Tuning an antibody against a maturase domain, swap by swap

The surface this antibody covers is a patch of helices and loops, with a positively charged tip, an aromatic middle and a loop that offers both grease and charge. It belongs to a bacterial group II intron maturase-specific domain-containing protein.

Target sequence: MKIRNTIRDITRRTQGVNLTAVIDRLNPVIRGHVNYFRLGDVKKLYRSLDCWVRMRLRCFKFSRKWRTDNKRFPTHRFFKLGLLSFEREFLKVCAKS

Starting antibody Fv: VH: QVQLVQSGAEVKKPGSSVKVSCKASGGNVDNLVISWVRQAPGQGLEWMGWIFLDFGVANYAQKFQGRVIITADESSNTAYMELNSLKSEDTAVYYCAKMPPFDPRNPGGSPVYAFDIWGQGTMVTVSS VL: DIVLTQTPLSLPVSLGDQASISCRSSQSAVDSDGNTDFHWYLQKPGQSPKLLIYKASNRASGVPDRFSGSGSGTDFTLKISRVEAEDLGVYFCSQASQKYGFTFGAGTKLELK

The structures and changes in binding described here are all predicted, and none is measured. H: and L: mark the antibody's heavy and light chains, and unprefixed residues are the target's. Numbering is sequential along each chain. Every step is compared with the current lead, the best design so far, which at first is the starting antibody.

Step 1. H:Phe52 rests against Phe37 and Val42, while H:Tyr113 lies on Leu39 and hydrogen-bonds to Arg38 and the Asn35 backbone. Does binding survive H:Phe52Ser and H:Tyr113Ile intact?

Result: No, it is predicted to weaken. Serine only grazes Phe37, and isoleucine keeps the Leu39 contact but has no hydroxyl for hydrogen bonding. Either loss could be responsible.

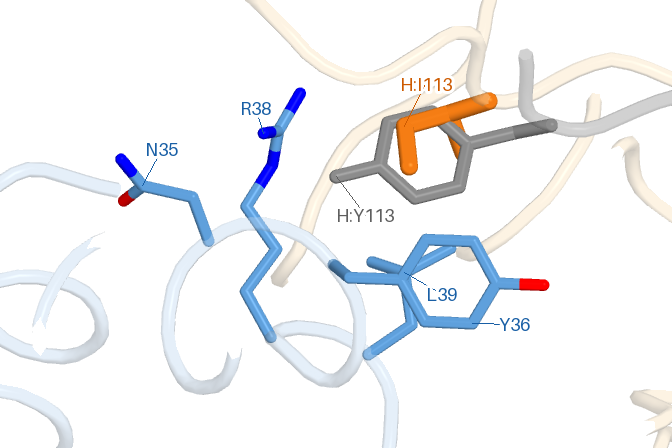
H:Tyr113Ile beside Asn35, Tyr36, Arg38 and Leu39, with the old side chain gray, the new one orange and the target blue. Here and below, any dashes link polar atoms that lie close in one sampled model; the text counts only contacts that most of the models share.

Step 2. H:Asp30 sits against Met1 and forms a salt bridge with Lys2, and L:Ser97 just brushes Leu39. If a variant with H:Asp30Gly and L:Ser97Asp were built, would it outbind the current lead?

Result: Probably not; it is expected to fall short. Glycine gives up the salt bridge, and the new aspartate still only brushes Leu39. The lost charge pair is a plausible cause, though the swaps are not separated.

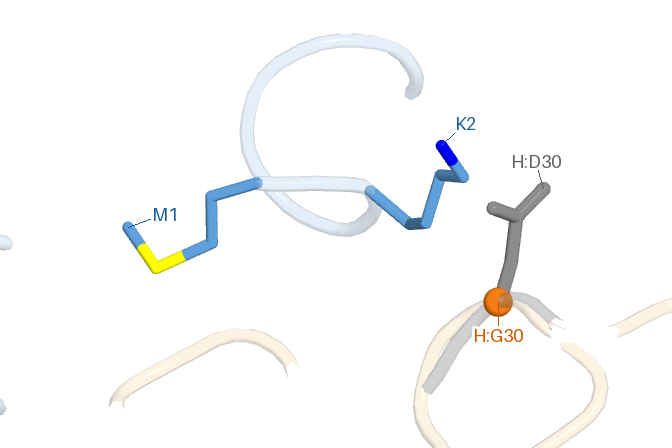
H:Asp30Gly next to Met1 and Lys2.

Step 3. H:Asp30 pairs with Lys2, and H:Phe52 covers Phe37 and Val42. What do H:Asp30Trp and H:Phe52Arg do to binding?

Result: They impair it severely in the prediction. No reliable bound structure emerges, so there are no contacts to read. Removing an acid from beside a lysine and pushing a charge into a greasy patch could both hurt.

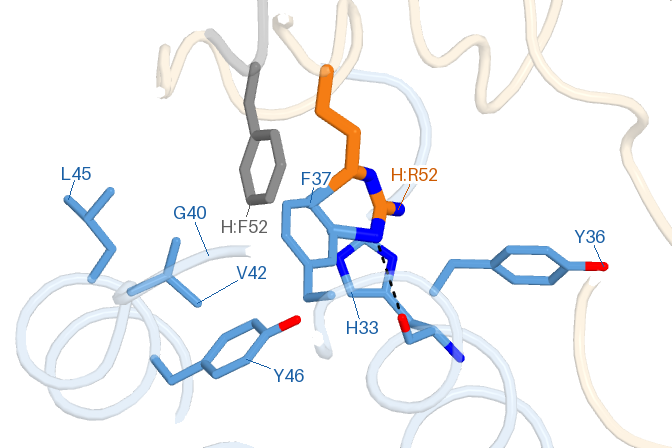
H:Phe52Arg amid His33, Tyr36, Phe37, Val42 and Leu45.

Step 4. H:Tyr113 hydrogen-bonds to Arg38. L:Gln98 lies against Arg38 and Leu39, bonding to the Arg38 backbone and the target's Ser97. Does binding come through H:Tyr113Arg and L:Gln98Leu unharmed?

Result: No, modelled binding weakens. The new arginine keeps a bond to the Asn35 backbone but brings positive charge close to Arg38. Leucine reaches Val93 and Cys94 at the price of glutamine's hydrogen bonds. Both repulsion and lost polar contacts may contribute.

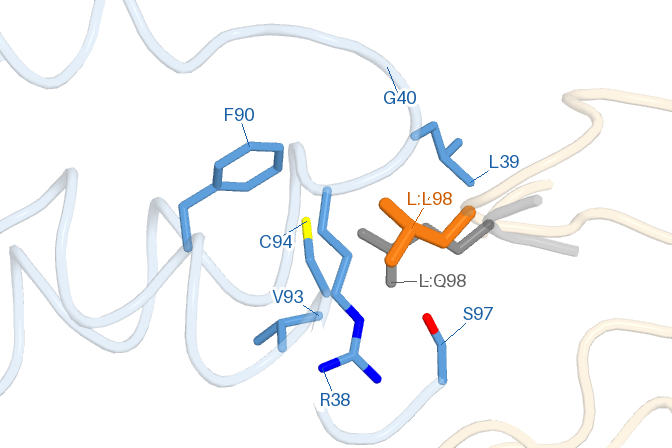
L:Gln98Leu near the target's Arg38, Leu39, Val93, Cys94 and Ser97.

Step 5. H:Pro100, in the third heavy-chain loop, hydrogen-bonds to Tyr36 through its backbone. Would an H:Pro100Asn variant bind better than the current lead?

Result: Probably not; it is predicted to fall far short. Its placement on the target becomes uncertain. Proline's ring restricts the backbone, so it may be holding this long loop in shape.

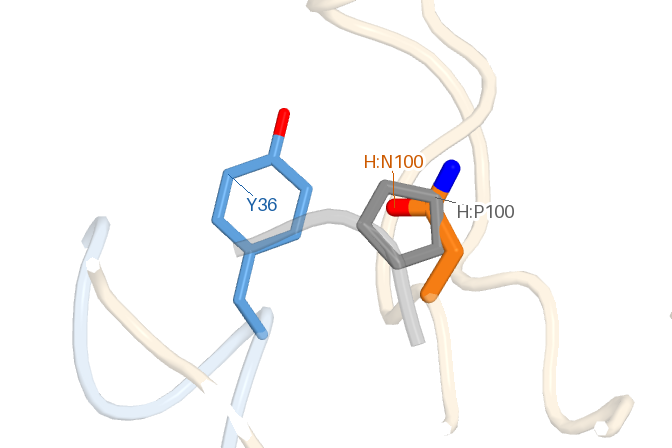
H:Pro100Asn beside Tyr36.

Step 6. H:Asp54 leans on Lys2 and forms a salt bridge with it. How does H:Asp54Glu affect binding?

Result: It improves predicted binding, and this variant becomes the current lead. Glutamate still touches Lys2, but now pairs with Arg4 and hydrogen-bonds to the backbone of Ile3 and Arg4. H:Glu74 also gains a salt bridge to Arg4, while H:Asp30 loses its own to Lys2. One extra carbon apparently carries the same charge to better partners.

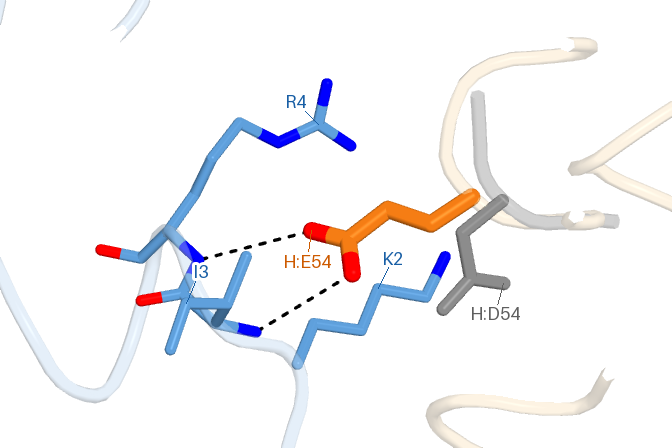
H:Asp54Glu alongside Lys2, Ile3 and Arg4.

Step 7. H:Phe52 contacts Phe37 and Val42, and the H:Pro100 backbone bonds to Tyr36. Does binding withstand H:Phe52Leu and H:Pro100Ile?

Result: No, computed binding drops sharply. Leucine keeps Phe37 but loses Val42. Isoleucine preserves the backbone bond, yet H:Pro111, further along the loop, slips off Asn35. That fits a shaping role for proline, although the leucine may share the blame.

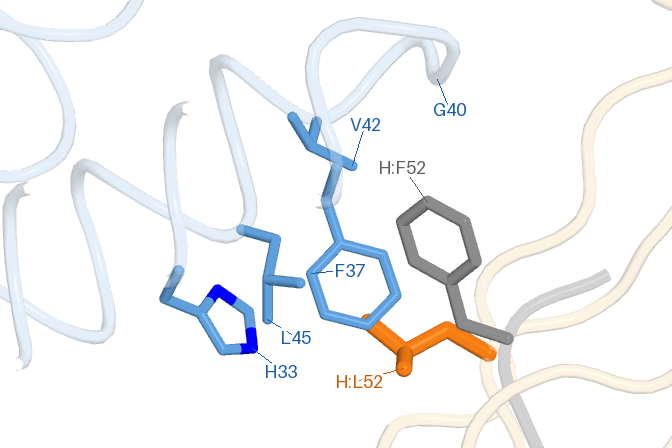
H:Phe52Leu among His33, Phe37, Val42 and Leu45.

Step 8. In the current lead, H:Asp30 touches Met1 and Lys2 and hydrogen-bonds to the Met1 backbone. Would H:Asp30Phe make a stronger binder?

Result: Probably not; it is expected to be much weaker. The prediction yields no trustworthy complex. Phenylalanine has neither the charge nor the hydrogen-bonding ability of aspartate, and this positive tip likely favors those traits.

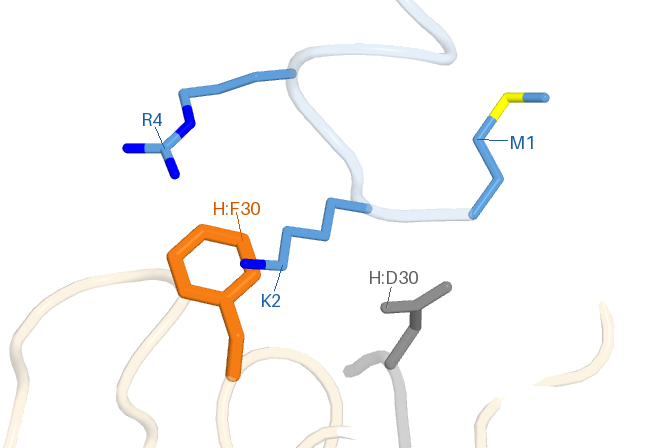
H:Asp30Phe laid onto the earlier design's pose, near Met1, Lys2 and Arg4.

Step 9. H:Asn31 also hydrogen-bonds to the Met1 backbone. What does H:Asn31Asp mean for binding?

Result: It impairs it in the model. Aspartate loses the bond and only skims Met1, Lys2 and Ile3. Asparagine's amide can donate a hydrogen bond where a carboxylate cannot, which may matter more here than the positive charges nearby.

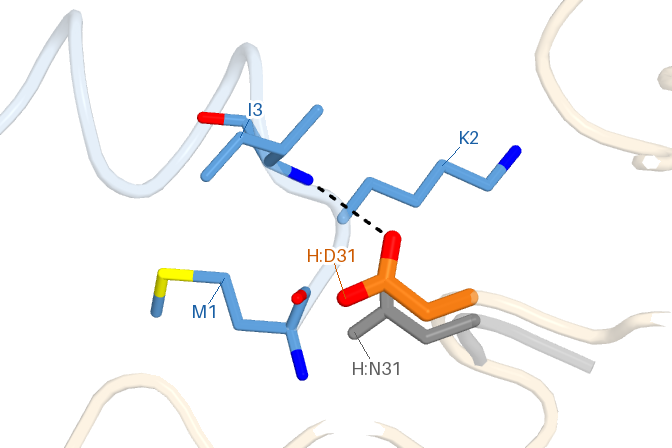
H:Asn31Asp next to Met1, Lys2 and Ile3.

Step 10. The H:Pro100 backbone bonds to Tyr36, and L:Asp33 forms a salt bridge with Arg38. Does binding hold up under H:Pro100Ile and L:Asp33Asn?

Result: No, it is predicted to weaken greatly. The antibody finds no convincing position on the target. Replacing this proline is very costly even alone, so the result says little about the light-chain swap.

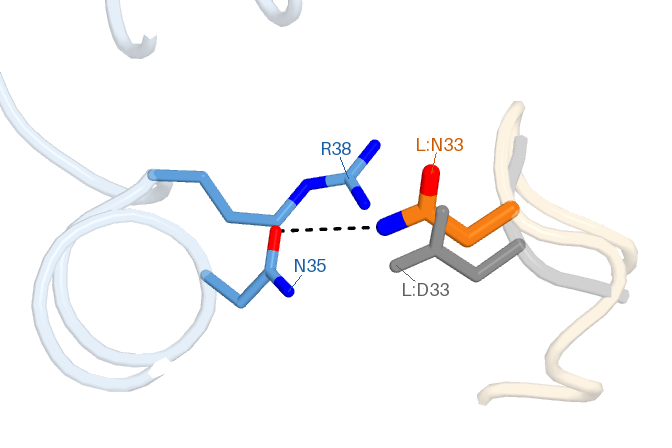
L:Asp33Asn near Asn35 and Arg38.

Step 11. H:Met99 nestles against Tyr36. If built, would an H:Met99Ile variant beat the current lead at binding?

Result: Probably not; they are predicted to be about even, and the swap is not kept. Isoleucine makes the same contact, and the H:Phe102 backbone gains a hydrogen bond to Tyr36. Either hydrophobic side chain seems adequate.

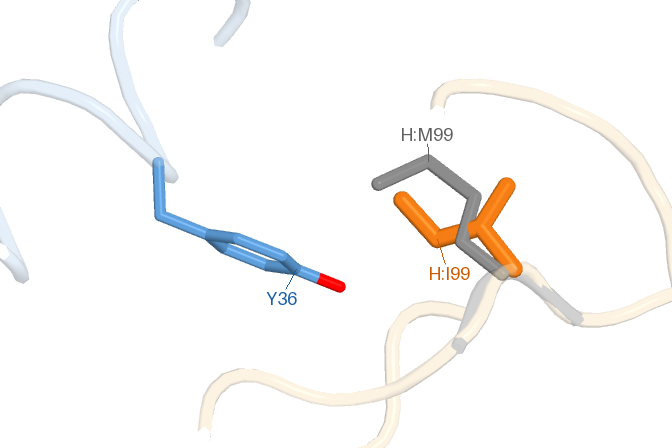
H:Met99Ile against Tyr36.

Step 12. H:Asp30 touches Met1 and Lys2, and both it and H:Asn31 bond to the Met1 backbone. What happens to binding with H:Asp30Tyr and H:Asn31Gly?

Result: Predicted binding suffers. Tyrosine still lies against Met1 and Lys2, so a ring can fit here, while glycine makes only glancing contact with Phe37. Neither bonds to Met1, which probably accounts for the decline.

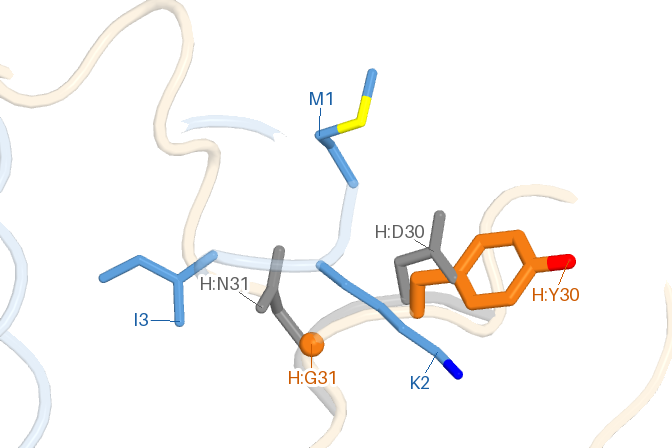
H:Asp30Tyr and H:Asn31Gly beside Met1, Lys2 and Ile3.

Step 13. H:Asn31 bonds to Met1, while H:Tyr113 covers Arg38 and Leu39 and bonds to the backbone of Asn35 and Tyr36. Does binding stay intact with H:Asn31Met and H:Tyr113Ala?

Result: No, modelled binding falls steeply. Methionine spreads across Met1, Lys2, Ile3, His33 and Phe37, but alanine hardly reaches Leu39. Both positions lose their hydrogen bonds, and H:Glu54 loses its grip on the target's backbone. The extra greasy contact does not appear to compensate.

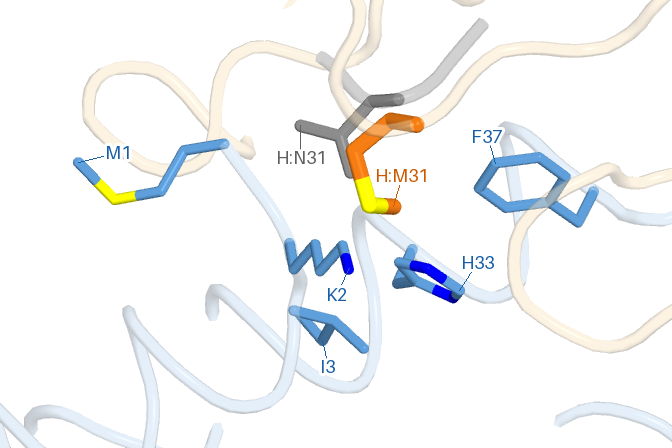
H:Asn31Met among Met1, Lys2, Ile3, His33 and Phe37.

Step 14. H:Phe102 sits against Gly32, His33, Tyr36 and Phe37. Would H:Phe102Tyr bind more tightly than the current lead?

Result: Probably not; it is expected to trail by a wide margin. Tyrosine keeps those contacts and adds a hydrogen bond to the His33 backbone, while H:Glu54 loses its bond to the Arg4 backbone. The contacts do not explain so large a drop, though burying a hydroxyl here may be costly.

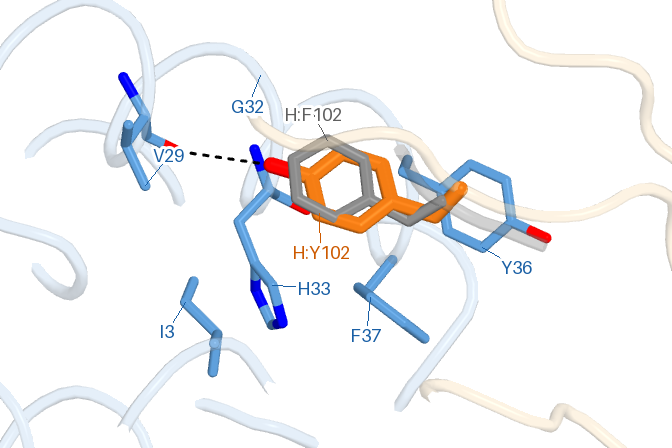
H:Phe102Tyr surrounded by Ile3, Val29, Gly32, His33, Tyr36 and Phe37.

Step 15. H:Gly109 has no lasting contact with the target, and L:Asp33 pairs with Arg38. What do H:Gly109Ala and L:Asp33Asn do for binding?

Result: They improve it in the prediction, and both join the current lead. Asparagine hydrogen-bonds to Asn35, and L:Asp37 takes up a salt bridge with Arg38, so that charge stays well partnered. Alanine remains clear of the target but might steady its loop. Neither swap is tested alone, so the credit cannot be divided.

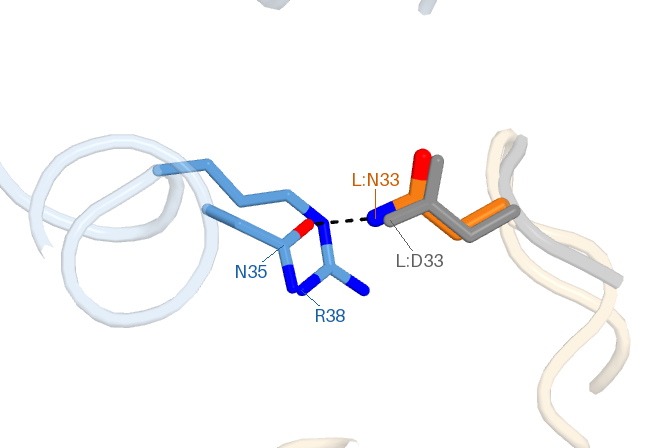
L:Asp33Asn with Asn35 and Arg38.

The best design overall carries H:Asp54Glu, H:Gly109Ala and L:Asp33Asn. It is predicted to bind far better than the start, with moderate confidence in the modelled interface.

Final sequence: VH: QVQLVQSGAEVKKPGSSVKVSCKASGGNVDNLVISWVRQAPGQGLEWMGWIFLEFGVANYAQKFQGRVIITADESSNTAYMELNSLKSEDTAVYYCAKMPPFDPRNPGASPVYAFDIWGQGTMVTVSS VL: DIVLTQTPLSLPVSLGDQASISCRSSQSAVDSNGNTDFHWYLQKPGQSPKLLIYKASNRASGVPDRFSGSGSGTDFTLKISRVEAEDLGVYFCSQASQKYGFTFGAGTKLELK

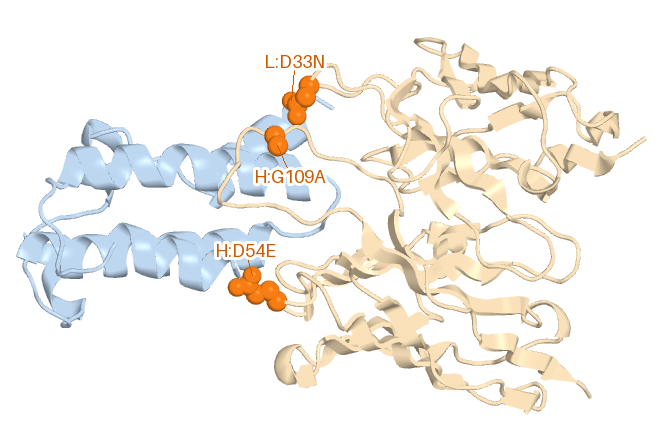
The whole final complex, with the target pale blue, the antibody pale orange and the side chains that differ from the start as orange spheres.

So what does this target want? At its tip, Met1 through Arg4, the predictions favor well-placed acids and partners for the backbone: aspartate at H:30, a neutral amide at H:31 and the longer glutamate at H:54, supported by H:Glu74. Across His33, Tyr36 and Phe37 they favor plain aromatic rings at H:52 and H:102, a hydrophobic residue at H:99 and proline at H:100. Around Asn35, Arg38 and Leu39 they favor side chains that both pack and hydrogen-bond, H:Tyr113 and L:Gln98, with L:Asp31 and L:Asp37 meeting the arginine's charge. L:Asn33 is favored in combination with H:Ala109.

The predictions argue most directly against replacing H:Pro100, adding a hydroxyl to H:Phe102, putting phenylalanine at H:30 or making H:31 acidic. Paired swaps also caution against shrinking H:Phe52 or H:Tyr113, placing positive charge beside Arg38, and trading hydrogen bonds for greasy contact.